Interviewer: We have a nanobody against a peroxiredoxin from a Nitrospinota bacterium, possibly just one domain of it. Both chains are numbered sequentially, with no antibody scheme.

The target is: MSNGPTSGAQFVIFAHSGDYDRLYQVATLAVSASANGDDVRVILFFEALRRFADDDLDDTRLPASYGEEGSRIEARMKKARAHSVSDLIDTARQTGKLKLYACAAQVKFLDLSEEDLEGIVDEVISLPNFLKQTSGARTKLFI

The starting design is: EVQLVESGGGLVQAGGSLRLSCVASGITIDNDRVAWYRQPPGNERDWVATIIFGIAAYADSVKGRFTVSRDNAKNTLYLQMNSLEPEDTATYYCWDKYNSIWGQGTLVTVSS

Predicted complex (target, then binder):
Amino acid sequence: MSNGPTSGAQFVIFAHSGDYDRLYQVATLAVSASANGDDVRVILFFEALRRFADDDLDDTRLPASYGEEGSRIEARMKKARAHSVSDLIDTARQTGKLKLYACAAQVKFLDLSEEDLEGIVDEVISLPNFLKQTSGARTKLFI
Amino acid sequence: EVQLVESGGGLVQAGGSLRLSCVASGITIDNDRVAWYRQPPGNERDWVATIIFGIAAYADSVKGRFTVSRDNAKNTLYLQMNSLEPEDTATYYCWDKYNSIWGQGTLVTVSS
Repeated sequence: MSNGPTSGAQFVIFAHSGDYDRLYQVATLAVSASANGDDVRVILFFEALRRFADDDLDDTRLPASYGEEGSRIEARMKKARAHSVSDLIDTARQTGKLKLYACAAQVKFLDLSEEDLEGIVDEVISLPNFLKQTSGARTKLFI
Repeated sequence: EVQLVESGGGLVQAGGSLRLSCVASGITIDNDRVAWYRQPPGNERDWVATIIFGIAAYADSVKGRFTVSRDNAKNTLYLQMNSLEPEDTATYYCWDKYNSIWGQGTLVTVSS
């Protein structure tokens, strides 16, 4: 089956935050775009990379600015049986449309080993090379 | 207690269609936690389709031929299978990831 002119385009996310609300948004965008057939590429930086490498995506670390409302939001998500960040990422991967990258400089900054990233990301890449590969992306988001 | 019951399997000629049903009890399927898998003879179970956030996602091998949907009033997940090929022969299961519960499965056999 050939690709039509409206087949998926590159959908790129630059993810740096380890806050749960932002990771949730990264995950929901990745699964939604993947399900729509887009070529989804997520590059991880800083705390986002740490959360993926530590495999603790489902720890609901909301920003402190939420105050006491943060606990209420977490409780409502649990009552609704909301999909976890890890479930959403796994679903996006199942489509075959998601590729996860670790920024090579951030791997060094965070002192991450190859074992830490095994099964976590698809590729360790320099930011200049990532930008070259994604120069034609239809969508670029920084979260 | 969570229970998933699949039905609608059977023998069909290549090119034909079938509609599978997965009736859930003890959970509600409106949160997209139930997915379709299949196990071809002598092989491992493979993911087929999921509804997540109201969006359908499919394995590449079935994309364009299969449609997943749900009826929240009947607490039922459906898999409409069109343009069936002999390679689609498998036992089809629904799976609740949250409780790690499988249904008993429904056999689909596609003859050439």

How does it sit?

Designer: Every structure and outcome here is computed, not measured. The nanobody lies against a largely helical surface. In CDR2, I52 touches target H83 and L88, F53 meets target T28, V31 and L88, and I55 rests on target S32 and A35. R33 in CDR1 hydrogen-bonds to the backbone of target A82. In CDR3, K97 forms salt bridges with target D87 and D90, and Y98 leans on target R81. Framework Y37 hydrogen-bonds to target Q94, while W47 covers target Q94 and T95. This is the reference against which substitutions are first compared.

Interviewer: What does A57L/Y98M do?

Designer: Predicted affinity is about unchanged, so the reference stays. Leucine in CDR2 fills out alanine's faint contact with target A35 and T95, and methionine lies against target R81 as tyrosine does. The added nonpolar contact brings no net gain in this pair.

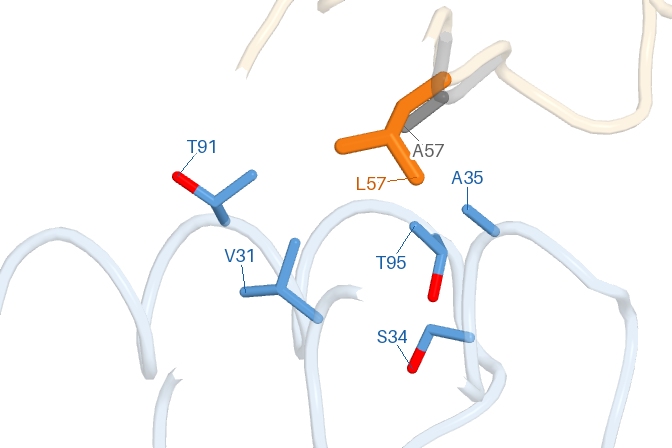
A57L near target A35 and T95, with the old side chain gray, the new one orange and target residues blue. Throughout, dashed lines are the polar contacts of just the one model drawn; the text counts only contacts that most of the models share.

Interviewer: And I55K?

Designer: It is far less likely to bind, by the model. Isoleucine sits against target S32 and A35, but with lysine the complex cannot be placed reliably. My inference is that this small, uncharged patch offers nothing to compensate a charge.

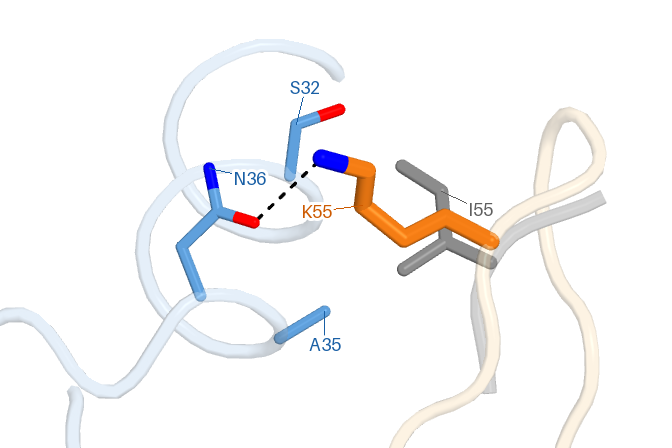
I55K beside target S32, A35 and N36.

Interviewer: What about D32L/I55L?

Designer: It performs about as well as the reference in silico and isn't kept. Leucine at 55 preserves the contacts with target S32 and A35, suggesting that a similar nonpolar side chain will do. In CDR1, D32 only grazes target H83, and its replacement finds no consistent partner.

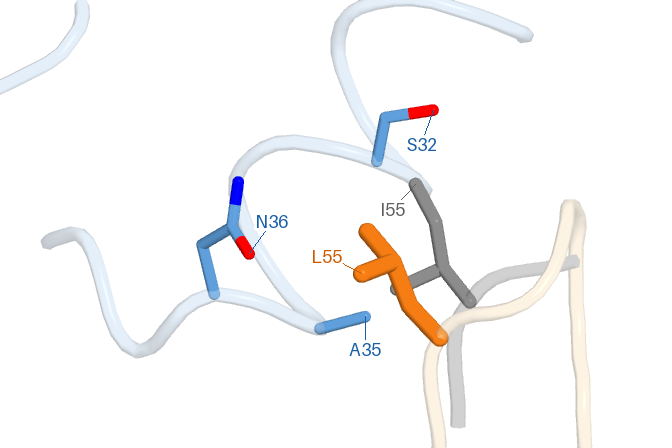
I55L beside target S32, A35 and N36.

Interviewer: How does K97Y fare in the binder's CDR3?

Designer: Predicted affinity decreases. Lysine pairs with target D87 and D90, and neutral tyrosine cannot replace those salt bridges. No reliable pose emerges, so the lost charge is a likely cause rather than a demonstrated one.

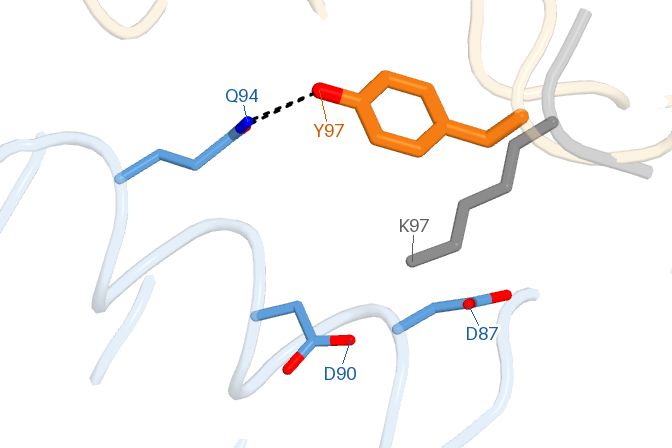
K97Y with target D87, D90 and Q94.

Interviewer: And R33Q?

Designer: It is predicted to leave binding much the same. Glutamine keeps arginine's contact with target H83 but loses the hydrogen bond to the target's A82 backbone. That bond and the charge seem dispensable in this pose.

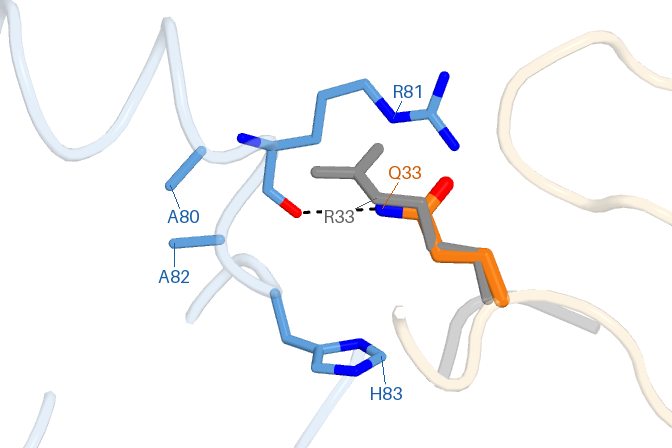
R33Q near target A82 and H83.

Interviewer: What if it comes as R33Q/F53W?

Designer: That is about equally likely to bind, by the model, and the starting design remains the reference. Q33 now hydrogen-bonds to target T91. Tryptophan retains target T28, trades V31 and L88 for Y24 and H83, and makes a backbone hydrogen bond to H83. Binder D60 gains a salt bridge with target K97, while I55 loses target A35. The larger ring seems to redistribute contacts without adding much.

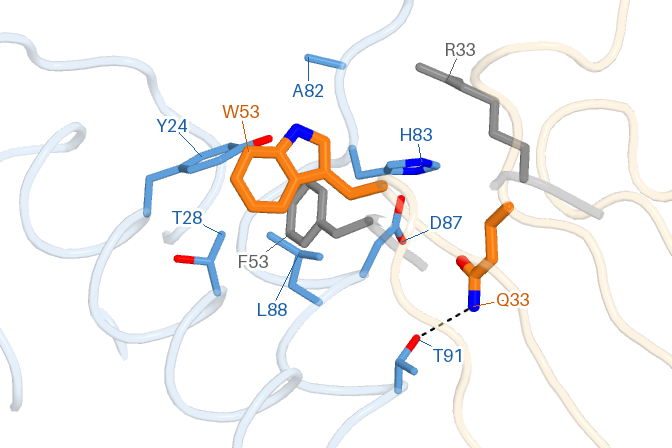
R33Q/F53W with target Y24, T28, H83 and T91.

Interviewer: What happens with D30A/Y98D?

Designer: It outperforms the reference in silico and takes its place. Position 30, in CDR1, has no consistent target contact either way. Aspartate at 98 only brushes target R81, though its opposite charge might help at a distance. Binder I52 gains target D87, while F53 loses target V31 and I55 loses target A35. The contacts don't clearly explain the gain, and neither substitution can claim it alone.

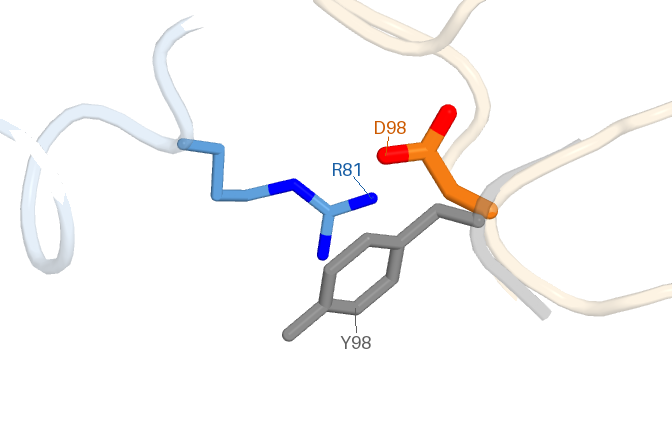
Y98D beside target R81.

Interviewer: From there, what does R33K/F53L do?

Designer: Predicted affinity increases greatly, making this the new reference. In the design it replaces, R33 has shifted to form salt bridges with target D87 and D90 and hydrogen bonds with target T91 and Q94. Lysine instead lies against D87 and hydrogen-bonds to its backbone and to T91. Leucine at 53 retains phenylalanine's contacts with target T28 and L88 and its backbone bond to target H83, and also nestles against H83. The smaller side chains may fit more closely, despite the lost salt bridges, but the credit belongs to the pair.

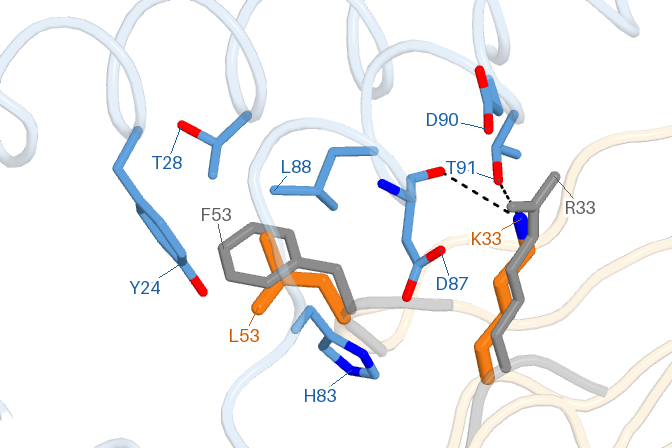
R33K/F53L with target T28, H83, D87, L88 and T91.

Interviewer: How about L53Q?

Designer: Predicted affinity holds roughly steady, and leucine stays. Glutamine keeps target L88, gives up target T28 and H83, and hydrogen-bonds to target Y24. Salt bridges appear between binder D60 and target K97, and between binder D98 and target R81. Polar contacts may offset the lost packing, so this position need not be strictly nonpolar.

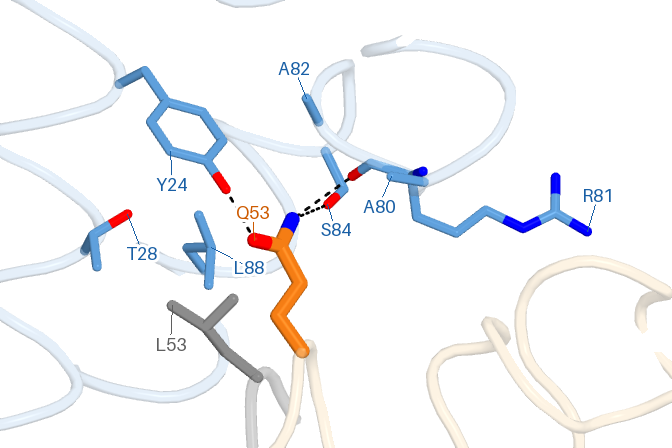
L53Q with target Y24, T28 and L88.

Interviewer: And T50H/Y58L, both in CDR2?

Designer: That is predicted to impair binding severely. Threonine sits against target T91, which histidine scarcely reaches, while position 58 only skims target T95 before and after. Binder K33 leaves target D87 for H83, and the salt bridge to target R81 passes from binder D32 to D98. I suspect histidine unsettles the region around T91, though Y58L could contribute.

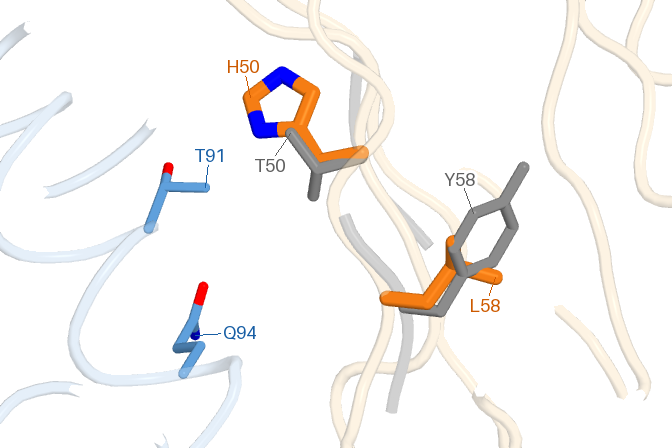
T50H/Y58L near target T91 and Q94.

Interviewer: What about T50S/D98G?

Designer: It underperforms by a wide margin in silico. Serine lacks threonine's methyl group and makes only glancing contact with target T91 and Q94. Glycine, like aspartate, is marginal at target R81. Lost packing at 50 is plausible, but glycine could also loosen CDR3.

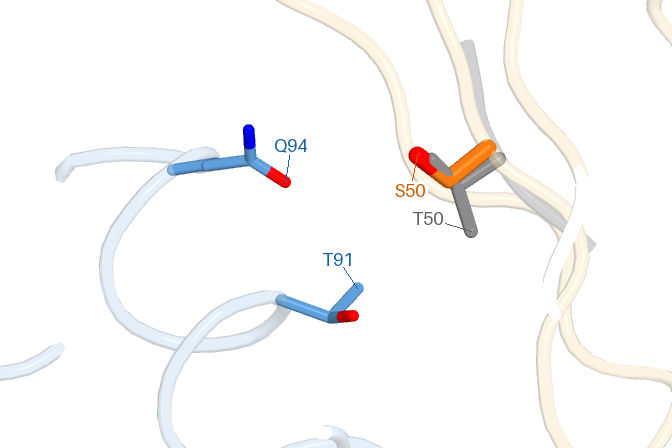
T50S near target T91 and Q94.

Interviewer: And T50Y on its own?

Designer: Predicted affinity decreases sharply. Tyrosine spreads over target T91, Q94 and T95 and hydrogen-bonds to the T91 backbone, yet binder K33 and I52 both lose target D87. The ring seems to gain contacts at its neighbors' expense. With serine and histidine also appearing in much poorer designs, I infer that threonine's compact, branched shape suits this spot.

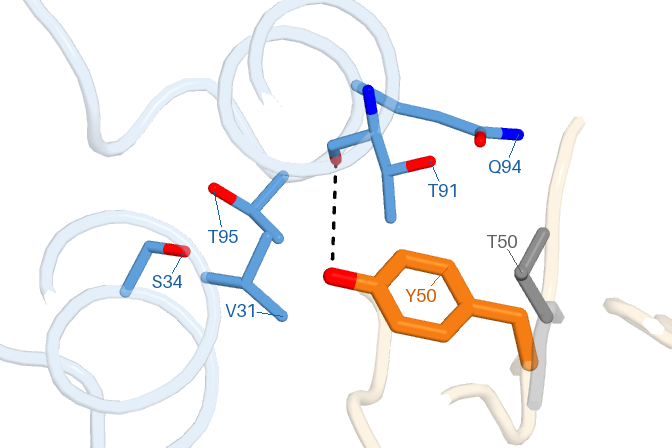
T50Y with target T91, Q94 and T95.

Interviewer: How does I52L/N99S compare?

Designer: It is much less likely to bind, by the model. Leucine keeps target H83, L88 and T91 but loses D87. Binder K33 loses its hydrogen bonds to target D87 and T91, and Y37 loses its bond to target Q94, although T50 and I55 gain contacts. In CDR3, serine gives up asparagine's faint touch on target R81. Moving the side-chain branch at 52 may disturb the interface, but that substitution isn't isolated.

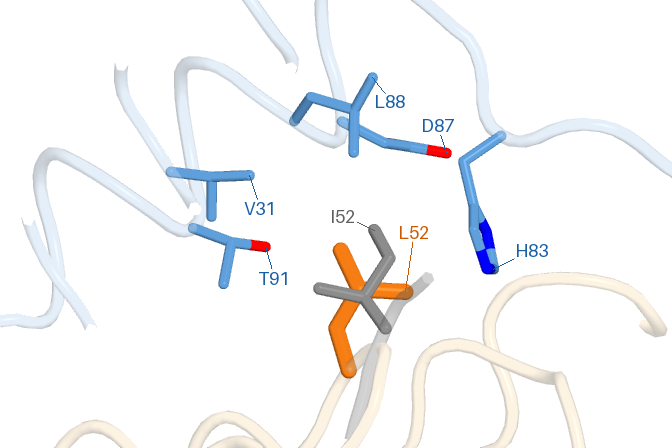
I52L among target H83, D87, L88 and T91.

Interviewer: And A56L/N99A?

Designer: It is about level with the reference in silico and isn't carried forward. Position 56 in CDR2 stays at the fringe of target A35, and 99 at the fringe of target R81. Asparagine seems dispensable, which points toward I52L in the previous design without proving it.

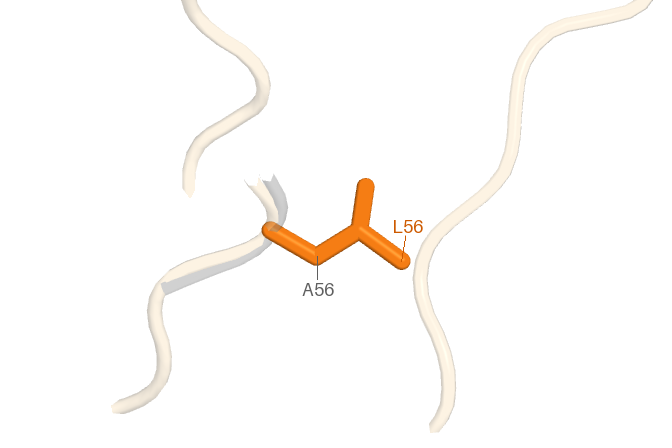
A56L, with no target residue close enough to be drawn.

Interviewer: What does T28Q/K33N do in the binder's CDR1?

Designer: It is predicted to impair binding greatly. Asparagine only brushes target H83 and D87, and is probably too short to reproduce lysine's hydrogen bonds to target D87 and T91. Binder position 28 also loses its faint contact with target R81. Position 33 is the likelier cause, though the two change together.

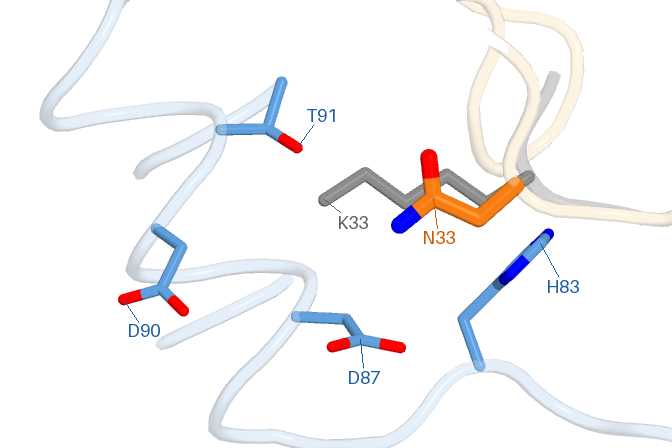
K33N near target H83, D87 and T91.

Interviewer: What about D98P?

Designer: Predicted affinity increases, and this becomes the reference. Both residues only graze target R81, so contacts don't explain it. Proline restricts the backbone and may hold CDR3 in a useful shape next to binder K97.

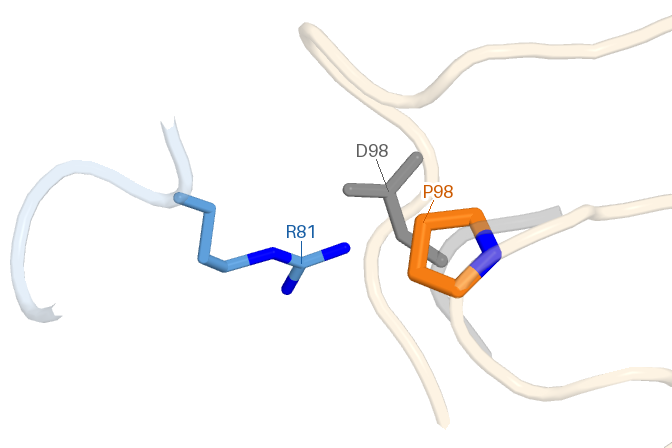
D98P beside target R81.

Interviewer: And K33H/K97R?

Designer: It underperforms in silico and isn't kept. Histidine still touches and hydrogen-bonds to target D87, but lacks lysine's bonds to the D87 backbone and target T91. Arginine preserves the salt bridge to D87. Binder T50 also loses target T91, and framework K63 loses its hydrogen bond to the backbone of target A35. Weaker engagement of T91 may be responsible, but either substitution could contribute.

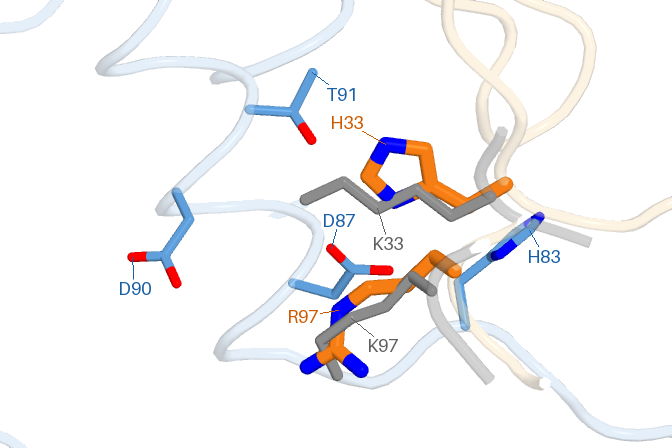
K33H/K97R with target D87, D90 and T91.

Interviewer: Which design comes out best overall?

Designer: The one carrying D30A/R33K/F53L/Y98P. It far outperforms the starting design in silico, with a confidently modelled interface.

Its sequence is: EVQLVESGGGLVQAGGSLRLSCVASGITIANDKVAWYRQPPGNERDWVATIILGIAAYADSVKGRFTVSRDNAKNTLYLQMNSLEPEDTATYYCWDKPNSIWGQGTLVTVSS

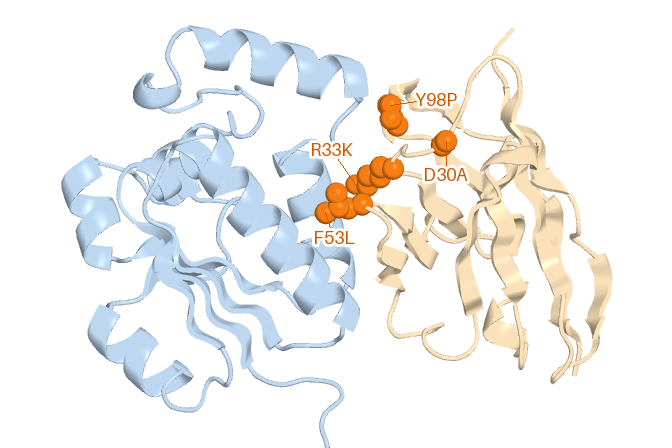
The whole final complex, with the target pale blue, the binder pale orange and side chains that differ from the start as orange spheres.

Interviewer: What does this target want from a binder?

Designer: The predictions favor a close fit around target H83, D87, L88 and T91. On the binder, that means compact, branched side chains at T50 and I52, a long hydrogen-bond donor at K33, and a positive charge at 97 facing target D87. Leucine or glutamine suits position 53, while 55 is best kept nonpolar beside target S32. Proline is favored at 98, perhaps for loop shape. Around this core, binder Y37 and W47 hold target Q94, and binder D32 pairs with target R81.

They argue against lysine at 55, tyrosine at 97 and a bulky ring at 50. Less certainly, because these come paired with other substitutions, they disfavor serine at 50, leucine at 52, and asparagine or histidine at 33. Extra contacts are a poor guide when they displace those around target D87 and T91.